# Antibody side chains against putative 2'-deoxynucleoside 5'-phosphate N-hydrolase 1

Target, metazoan putative 2'-deoxynucleoside 5'-phosphate N-hydrolase 1: MRWAIAGQNMSQSGRQDVAIYQQIVTCLKSYGTVLTEHVAFPELELVEKNLNDAEILERDMQWLSKAQVVVAEVTQPSLGVGFEIARAITLNKPVLCLFRPSSGQRLSALIRGSANNRSFFVGNYEQRDDFEKFIQDFMGYCSQKRTV

Starting antibody Fv, numbered sequentially along each chain: VH: QVQLVQSGAEVKKPGASVKVSCKASGYTFTDYYIHWVRQAPGQGLEWMGTISRNGKWANYAQKFQGRVSMTRDTSTSTVYMELSSLRYEDTAVYYCAREDRKYNIKELSFTFRGLLYWGQGTLVTVSS VL: QSVLTQPASVSGSPGQSITISCTGTSSDVGNLIYASWYQQHPGKAPKLMIYEVSKRPSGVSSRFSGSKSGNTASLTISGLQAEDEADYYCFSIAGIDVYVFGGGTKLTVL

In silico complex, binder last:
């Protein structure tokens, strides 16, 4: 059973950003269960109402711990996404970051500098087929390594 | 040698539909996106949309959303653009164009290299 | 008009250099890192002259060059010739699988 997390900026969703996240989650679902799909589909988020910050953190860390792989959309800067990526590295989870250079955003050196093409990848995409290929190759690589 | 050969000119009445074909040769058909671009008389180029390499999806300019459909048939190496509910302002030359792209494995990126190959154009005239 | 703004017309004399600008007017166009330029003569399909801001496809004269500064891409034609008289269009990514042409510039060689 494979698990993937789409690391998304929870507080910075725009209408176009939501559409991109939904397309990424849809692609990931062909490979396994997406533990954090509520980031892309707000109507599927059952209830975060009245969770305090510690409860949100605990829930999100439990999901990250269960994940076999982590996929993060990193075009928009996010402290939360950066935190999750750092924790994924510490937990020895394989990571794929997806970045869109034409956005005019700059990717943090800490994220781009983590790329090693063995356990941490940064894919530069402009089209849907680009990130679909990166995800396909990443999942194929992770399946062969039998990552836990 | 890469070629894109389009179907012949068409005359249509308002409210009808038109389907323009674009037959590709000289390359691996499923490796490239195809774009559709139109040009009304005396006007500039207008991007209409693109269809993915395997035809699973297409993306359209908002102006044409709901009226345009782009499909591809790998058995005949042909791409189609269908525009429905035609109006007089849809009178234009319609072009197909192949997007050129390169995958850079060292940088884990794709580069967009423009629309290098164009069809000859198909005049669609909408008149009563 | 378009989110990519071009001057409606430019003119020059044979042997001179001219520059055609293409300016992104919204965040939808981003940073123009994949800007391309097309030449179109009357009755003909457009021809790719420049891609990725400054690169020339095989068979395009070195008289054509491209550059970018901020949200403005530029096409420069040096040693202007009568055959350069045409319409010129810039083209850019404007979102995920979304593209846009500039309004076009008519170049007249006097």
């Amino acid at each position: 059973m494979r698990w993937a997390i789409a690391g998304q900026n929870m507080s910075q969703s725009g209408r176009q950003d939501v559409a991109i996240y939904q397309q990424i989650v849809t692609c990931l679902k062909s490979y396994g269960t997406v533990l954090t799909e509520h980031v892309a589909f707000p109507e599927l988020e059952l209830v975060e109402k009245n969770l305090n910050d510690a409860e949100i953190l605990e829930r999100d860390m439990q999901w990250l711990s269960k994940a076999q792989v982590v996929v993060a959309e990193v075009t928009q800067p996010s402290l939360g996404v950066g935190f999750e990526i750092a924790r994924a590295i510490t937990l020895n989870k394989p990571v794929l970051c997806l970045f869109r250079p034409s956005s005019g955003q700059r990717l943090s050196a800490l994220i781009r500098g983590s790329a090693n093409n063995r356990s941490f990848f940064v894919g530069n995409y402009e089209q849907r087929d680009d990130f679909e290929k990166f995800i396909q190759d990443f999942m194929g690589y992770c399946s062969q390594k039998r990552t836990v | 040698q890469v070629q894109l050969v389009q179907s012949g000119a068409e005359v249509k009445k308002p409210g009808a539909s038109v389907k323009v074909s674009c037959k590709a040769s000289g390359y691996t058909f499923t490796d490239y996106y195809i774009h559709w671009v139109r040009q009304a008389p005396g006007q500039g180029l207008e991007w209409m949309g693109t269809i993915s390499r395997n035809g699973k999806w297409a993306n359209y300019a908002q102006k044409f959303q709901g009226r345009v459909s782009m499909t591809r048939d790998t058995s005949t190496s042909t791409v189609y653009m269908e525009l429905s509910s035609l109006r007089y302002e849809d009178t234009a030359v319609y072009y197909c164009a192949r997007e050129d792209r390169k995958y850079n494995i060292k940088e884990l990126s794709f580069t967009f290299r423009g629309l290098l190959y164009w069809g000859q154009g198909t005049l669609v005239t909408v008149s009563s | 008009q378009s989110v990519l703004t071009q001057p409606a017309s430019v003119s020059g004399s044979p042997g001179q250099s001219i520059t055609i600008s293409c300016t992104g007017t919204s965040s939808d166009v981003g940073n123009l890192i994949y800007a391309s330029w097309y030449q179109q003569h009357p009755g003909k399909a457009p021809k790719l002259m420049i891609y990725e801001v400054s690169k020339r496809p095989s068979g395009v004269s070195s008289r054509f060059s491209g550059s970018k500064s901020g949200n403005t891409a530029s096409l420069t034609i040096s040693g202007l010739q009568a055959e350069d008289e045409a319409d010129y269009y810039c083209f850019s990514i404007a979102g995920i699988d979304v593209y846009v042409f500039g309004g076009g510039t008519k170049l007249t060689v006097l």

Nothing here has been assayed: all structures and effects on binding are a model's predictions.

## The CDR3 loops and their neighbors

What follows from S to Y at heavy position 109 and I to D at light position 96?

Predicted binding is far weaker. Light I96 rests against target I20, R100 and Y125, while heavy S109 only grazes target N124 and F134. A charge in a partly hydrophobic site, or a bulky ring in place of serine, could be responsible, but the variant has no reliable pose to inspect.

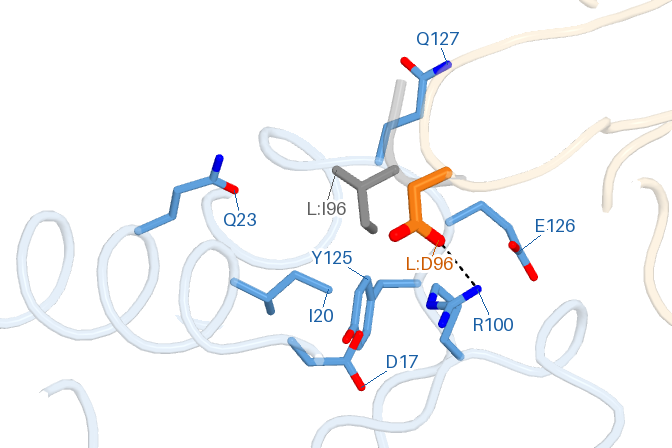
I to D at light position 96 near target I20, R100 and Y125, with the old side chain gray, the new orange and target residues blue. In every panel, a dashed line is a polar contact in that particular model; the text goes by what most predictions agree on, which may be fewer bonds.

How do Y to R at heavy position 33 and F to Y at heavy position 110 fare?

Predicted affinity is about the same, and neither replacement is kept. Heavy R33 preserves the hydrogen bond to target Q127 and trades packing and a hydrogen bond with target D129 for a salt bridge. Heavy Y110 meets target D130, K133 and F134, as phenylalanine does, so both seem to fill much the same roles as before.

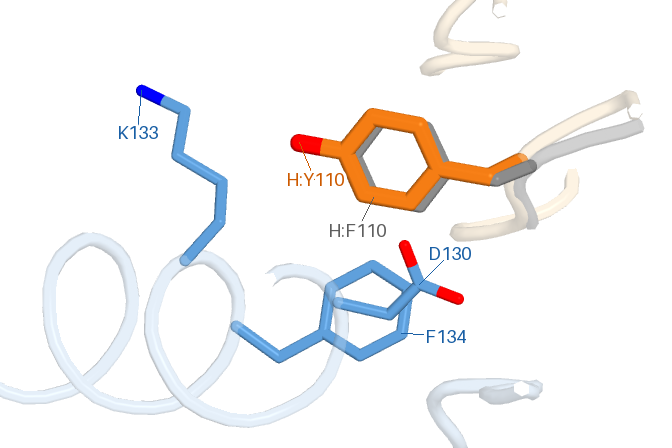
F to Y at heavy position 110, beside target D130, K133 and F134.

What about R to Q at heavy position 53 with Y to D at heavy position 103?

They are expected to hurt badly, and the complex cannot be placed with confidence. Heavy R53 forms a salt bridge with target D129, and heavy Y103 lies against target K133 and F134. Losing the ring may matter, as may making the binder more negative opposite an acidic patch.

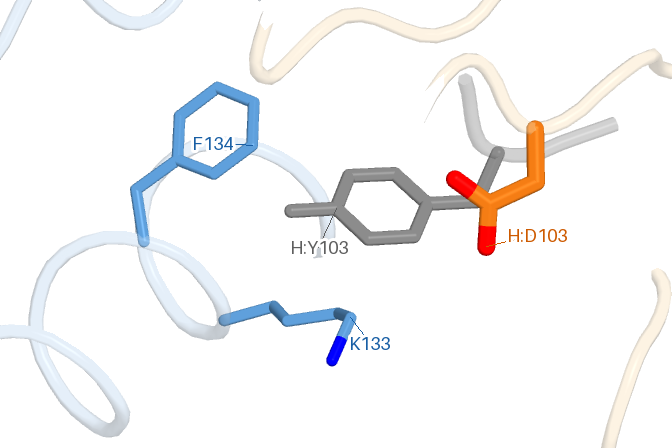
Y to D at heavy position 103, beside target K133 and F134.

What happens with F to K at heavy position 110 and I to W at light position 96?

Predicted binding is much weaker, with no trustworthy pose. Lysine would remove the ring touching target F134 and put a positive charge near target K133. Tryptophan may be too large for the site by target I20 and Y125. Either could account for the result.

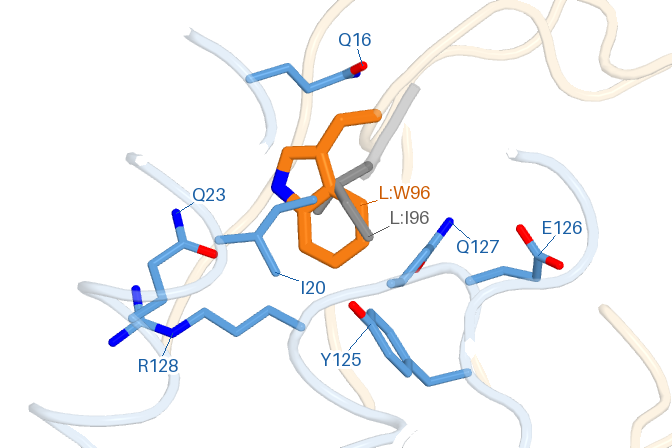
I to W at light position 96, near target I20, Y125 and Q127.

How does the design respond to Y to W at heavy position 103 and F to V at heavy position 110?

The pair is expected to reduce affinity. Heavy W103 gains a hydrogen bond to target D130 and still touches K133, while heavy V110 reaches only target D130. Both lose target F134, which suggests that covering this ring is worth more than the added bond.

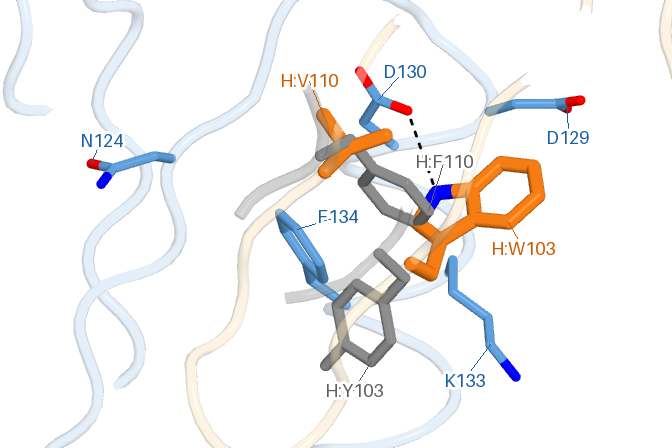
Y to W at heavy position 103 and F to V at 110, with target D130, K133 and F134.

## Around target Q127

What comes of R to K at heavy position 101 with F to Y at heavy position 110?

Predicted binding is stronger, and this variant becomes the working design. Heavy K101 keeps the hydrogen bond to target Q127 and salt bridge to target D130, and heavy Y110 still covers target F134. Heavy Y103 and I105 now reach target D137, and heavy R113 meets target E126, although hydrogen bonds to target D129 and N124 disappear. The gain may come from the loop settling differently.

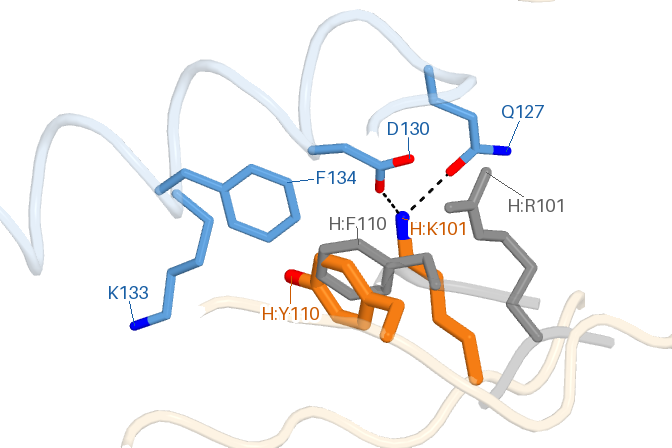
R to K at heavy position 101 and F to Y at 110, with target Q127, D130 and F134.

What is the effect of E to Q at heavy position 99 and I to L at light position 96?

They are expected to enhance affinity, and both carry forward. Heavy Q99 retains the hydrogen bond to target Q127 while shedding a negative charge, plausibly useful near the target's acidic residues. Light L96 keeps target I20 and Q127, gives up R100 and picks up Y125 and F131, suggesting a better hydrophobic fit. Their contributions cannot be separated.

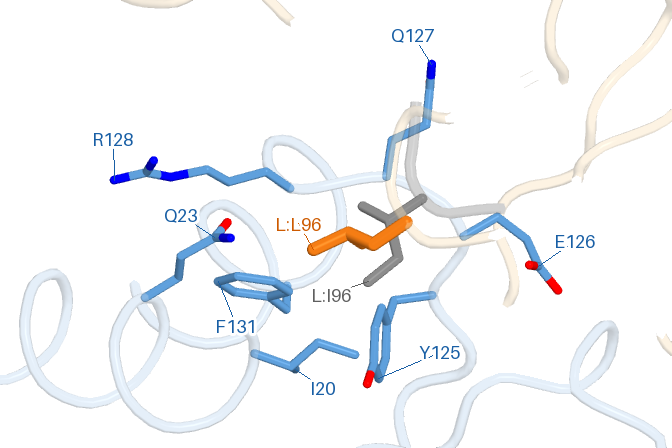
I to L at light position 96, among target I20, Y125, Q127 and F131.

## The heavy loops and the target strand

What do D to S at heavy position 31 and K to G at heavy position 102 do?

They are expected to help, and both join the working design. Neither position touches the target steadily before or after, and some hydrogen bonds to target Q127 and N124 are lost elsewhere, so the contacts do not explain the gain. Glycine might ease a loop turn.

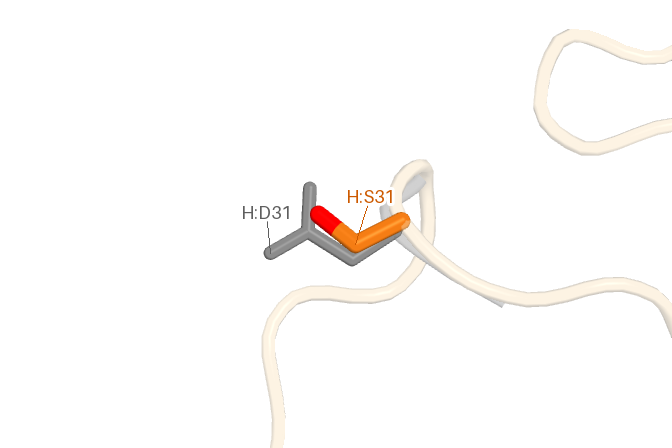
D to S at heavy position 31, with no target residue near enough to draw.

How do Q to L at heavy position 99 and L to A at heavy position 108 compare with the working design?

Predicted binding is far weaker. Heavy L99 cannot make glutamine's hydrogen bond to target Q127. Heavy A108 keeps the backbone bond to target N124 but loses leucine's packing against target F121, V122 and F134. Either loss could be costly.

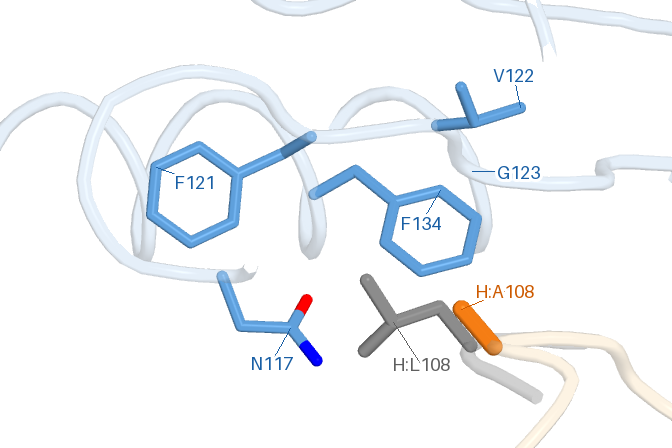
L to A at heavy position 108, near target F121, V122 and F134.

## Light CDR1 and heavy CDR2

What results from D to Y at light position 28 and Y to F at light position 34?

Expected affinity hardly moves, so the working design stands. Light Y28 makes a new contact with target Q16, without evident benefit. Light F34 keeps the packing against target S102 and E126, suggesting that the tyrosine hydroxyl contributes little.

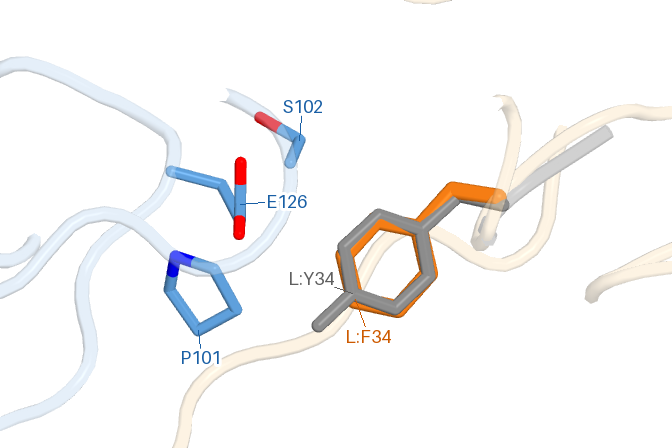
Y to F at light position 34, beside target P101, S102 and E126.

What about N to Y at light position 31 with Y to E at light position 34?

This variant is expected to reduce affinity sharply. Light Y31 touches target S103 and G104 but loses asparagine's hydrogen bond to the target P101 backbone. Light E34 puts a negative charge beside target E126, which also loses contact with light I93. Repulsion and the missing bond are both plausible causes.

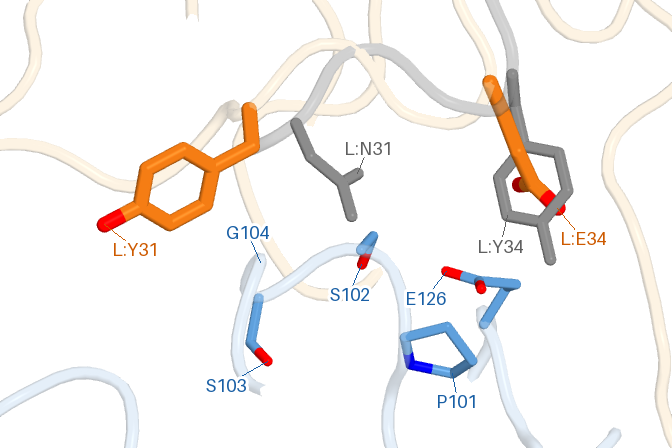
N to Y at light position 31 and Y to E at 34, with target P101, G104 and E126.

Where do R to N at heavy position 53 and W to Q at heavy position 57 lead?

Predicted binding is essentially unchanged, and neither is adopted. Heavy N53 exchanges salt bridges with target D129 and D130 for a hydrogen bond to D129, and heavy Q57 still lies against target R128. Heavy K101 gains a salt bridge to target D129, perhaps compensating. In this setting, heavy R53 appears dispensable.

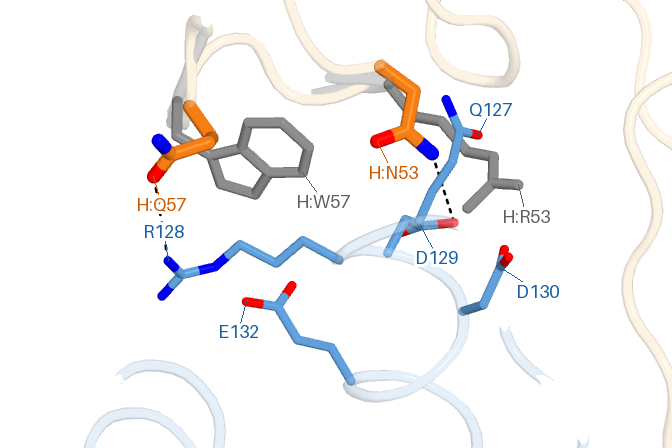
R to N at heavy position 53 and W to Q at 57, with target R128, D129 and D130.

## Around target F134

What happens with L to F at heavy position 108 and Y to N at heavy position 110?

Predicted binding is much weaker. Heavy F108 leaves target V122, keeps F121 and F134, and extends to target L96, G123 and F138. Heavy N110, however, loses tyrosine's backbone bond to target N124 and only brushes D130 and F134. Broader packing at one position may not repay a lost ring at the other, though phenylalanine could itself fit poorly.

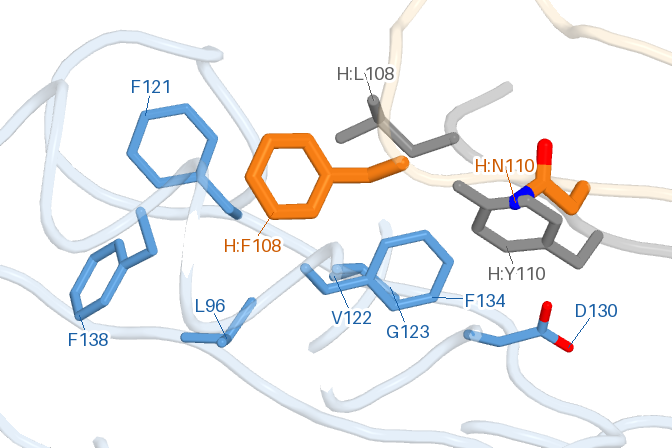
L to F at heavy position 108 and Y to N at 110, with target F121, D130, F134 and F138.

How do L to E at heavy position 108 and D to N at light position 97 fare?

They are expected to hurt greatly. Heavy E108 holds the backbone bond to target N124 but, like alanine, loses the hydrophobic patch of target F121, V122 and F134, which probably disfavors a charge. Light N97 still touches target Q127 but drops the hydrogen bond to the target R128 backbone, so it may share the cost.

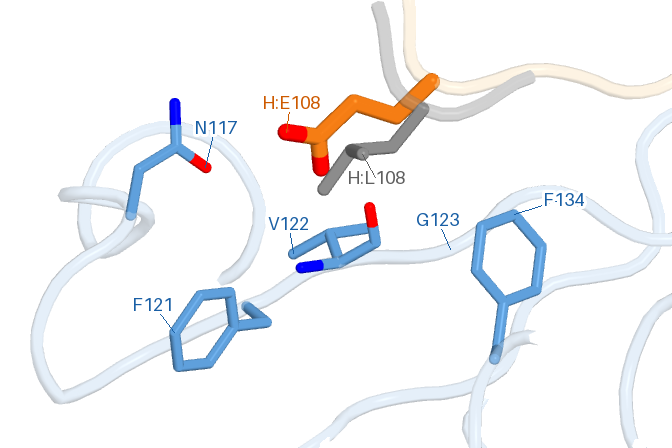
L to E at heavy position 108, near target F121, V122 and F134.

What follows from Y to A at heavy position 103 and Y to W at heavy position 110?

The pair is expected to reduce affinity steeply. Heavy A103 still touches target F134, despite its size. Heavy W110 shifts onto target N124, E126 and Q127 and hydrogen bonds to D130, abandoning target K133, F134 and the backbone bond to N124. The larger ring seems not to fit tyrosine's site, although trimming heavy Y103 may also contribute.

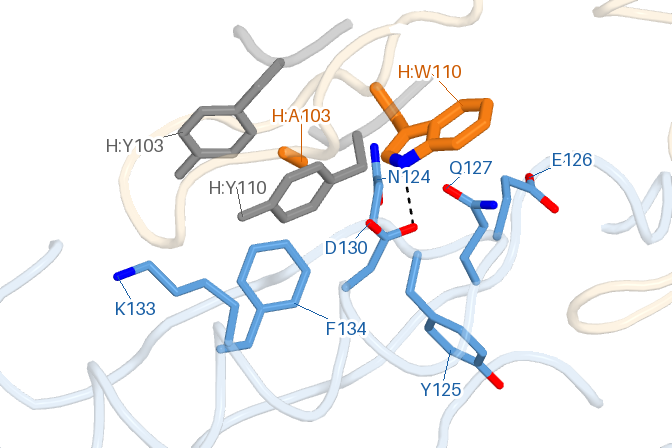
Y to A at heavy position 103 and Y to W at 110, with target N124, D130 and F134.

## The whole interface

The best design carries D to S at heavy position 31, E to Q at 99, R to K at 101, K to G at 102 and F to Y at 110, plus I to L at light position 96. Its predicted binding is far stronger than the starting design's, and its interface is confidently modelled.

Its sequence: VH: QVQLVQSGAEVKKPGASVKVSCKASGYTFTSYYIHWVRQAPGQGLEWMGTISRNGKWANYAQKFQGRVSMTRDTSTSTVYMELSSLRYEDTAVYYCARQDKGYNIKELSYTFRGLLYWGQGTLVTVSS VL: QSVLTQPASVSGSPGQSITISCTGTSSDVGNLIYASWYQQHPGKAPKLMIYEVSKRPSGVSSRFSGSKSGNTASLTISGLQAEDEADYYCFSIAGLDVYVFGGGTKLTVL

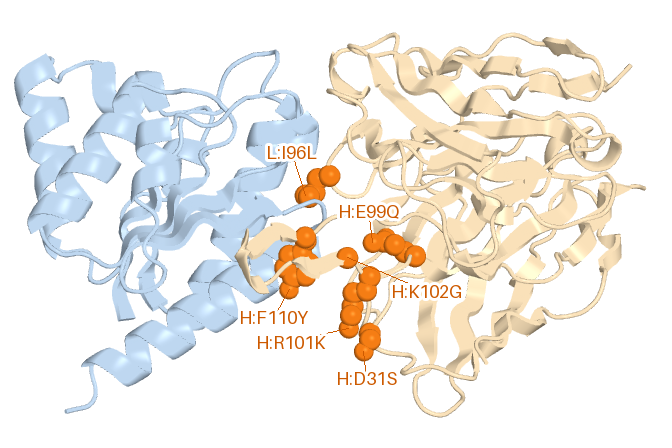
The final complex, with the target pale blue, the binder pale orange and side chains that differ from the start as orange spheres.

Because the replacements come in pairs, preferences at single positions remain inferences. The predictions favor well-sized side chains on the target's hydrophobic patches: leucine at heavy 108 against target F121, V122 and F134, tyrosine or phenylalanine at heavy 110 and tyrosine at heavy 103 against target F134, and leucine at light 96 against target I20, Y125 and F131.

Around these, they favor hydrogen bonds from heavy Q99 to target Q127, and from light N31 and D97 to the target backbone, with an uncharged ring at light 34. Heavy 33, 53 and 57 appear more tolerant. The predictions disfavor acids at light 34, light 96 and heavy 108, shrinking heavy 108, and a small, charged or oversized side chain at heavy 110.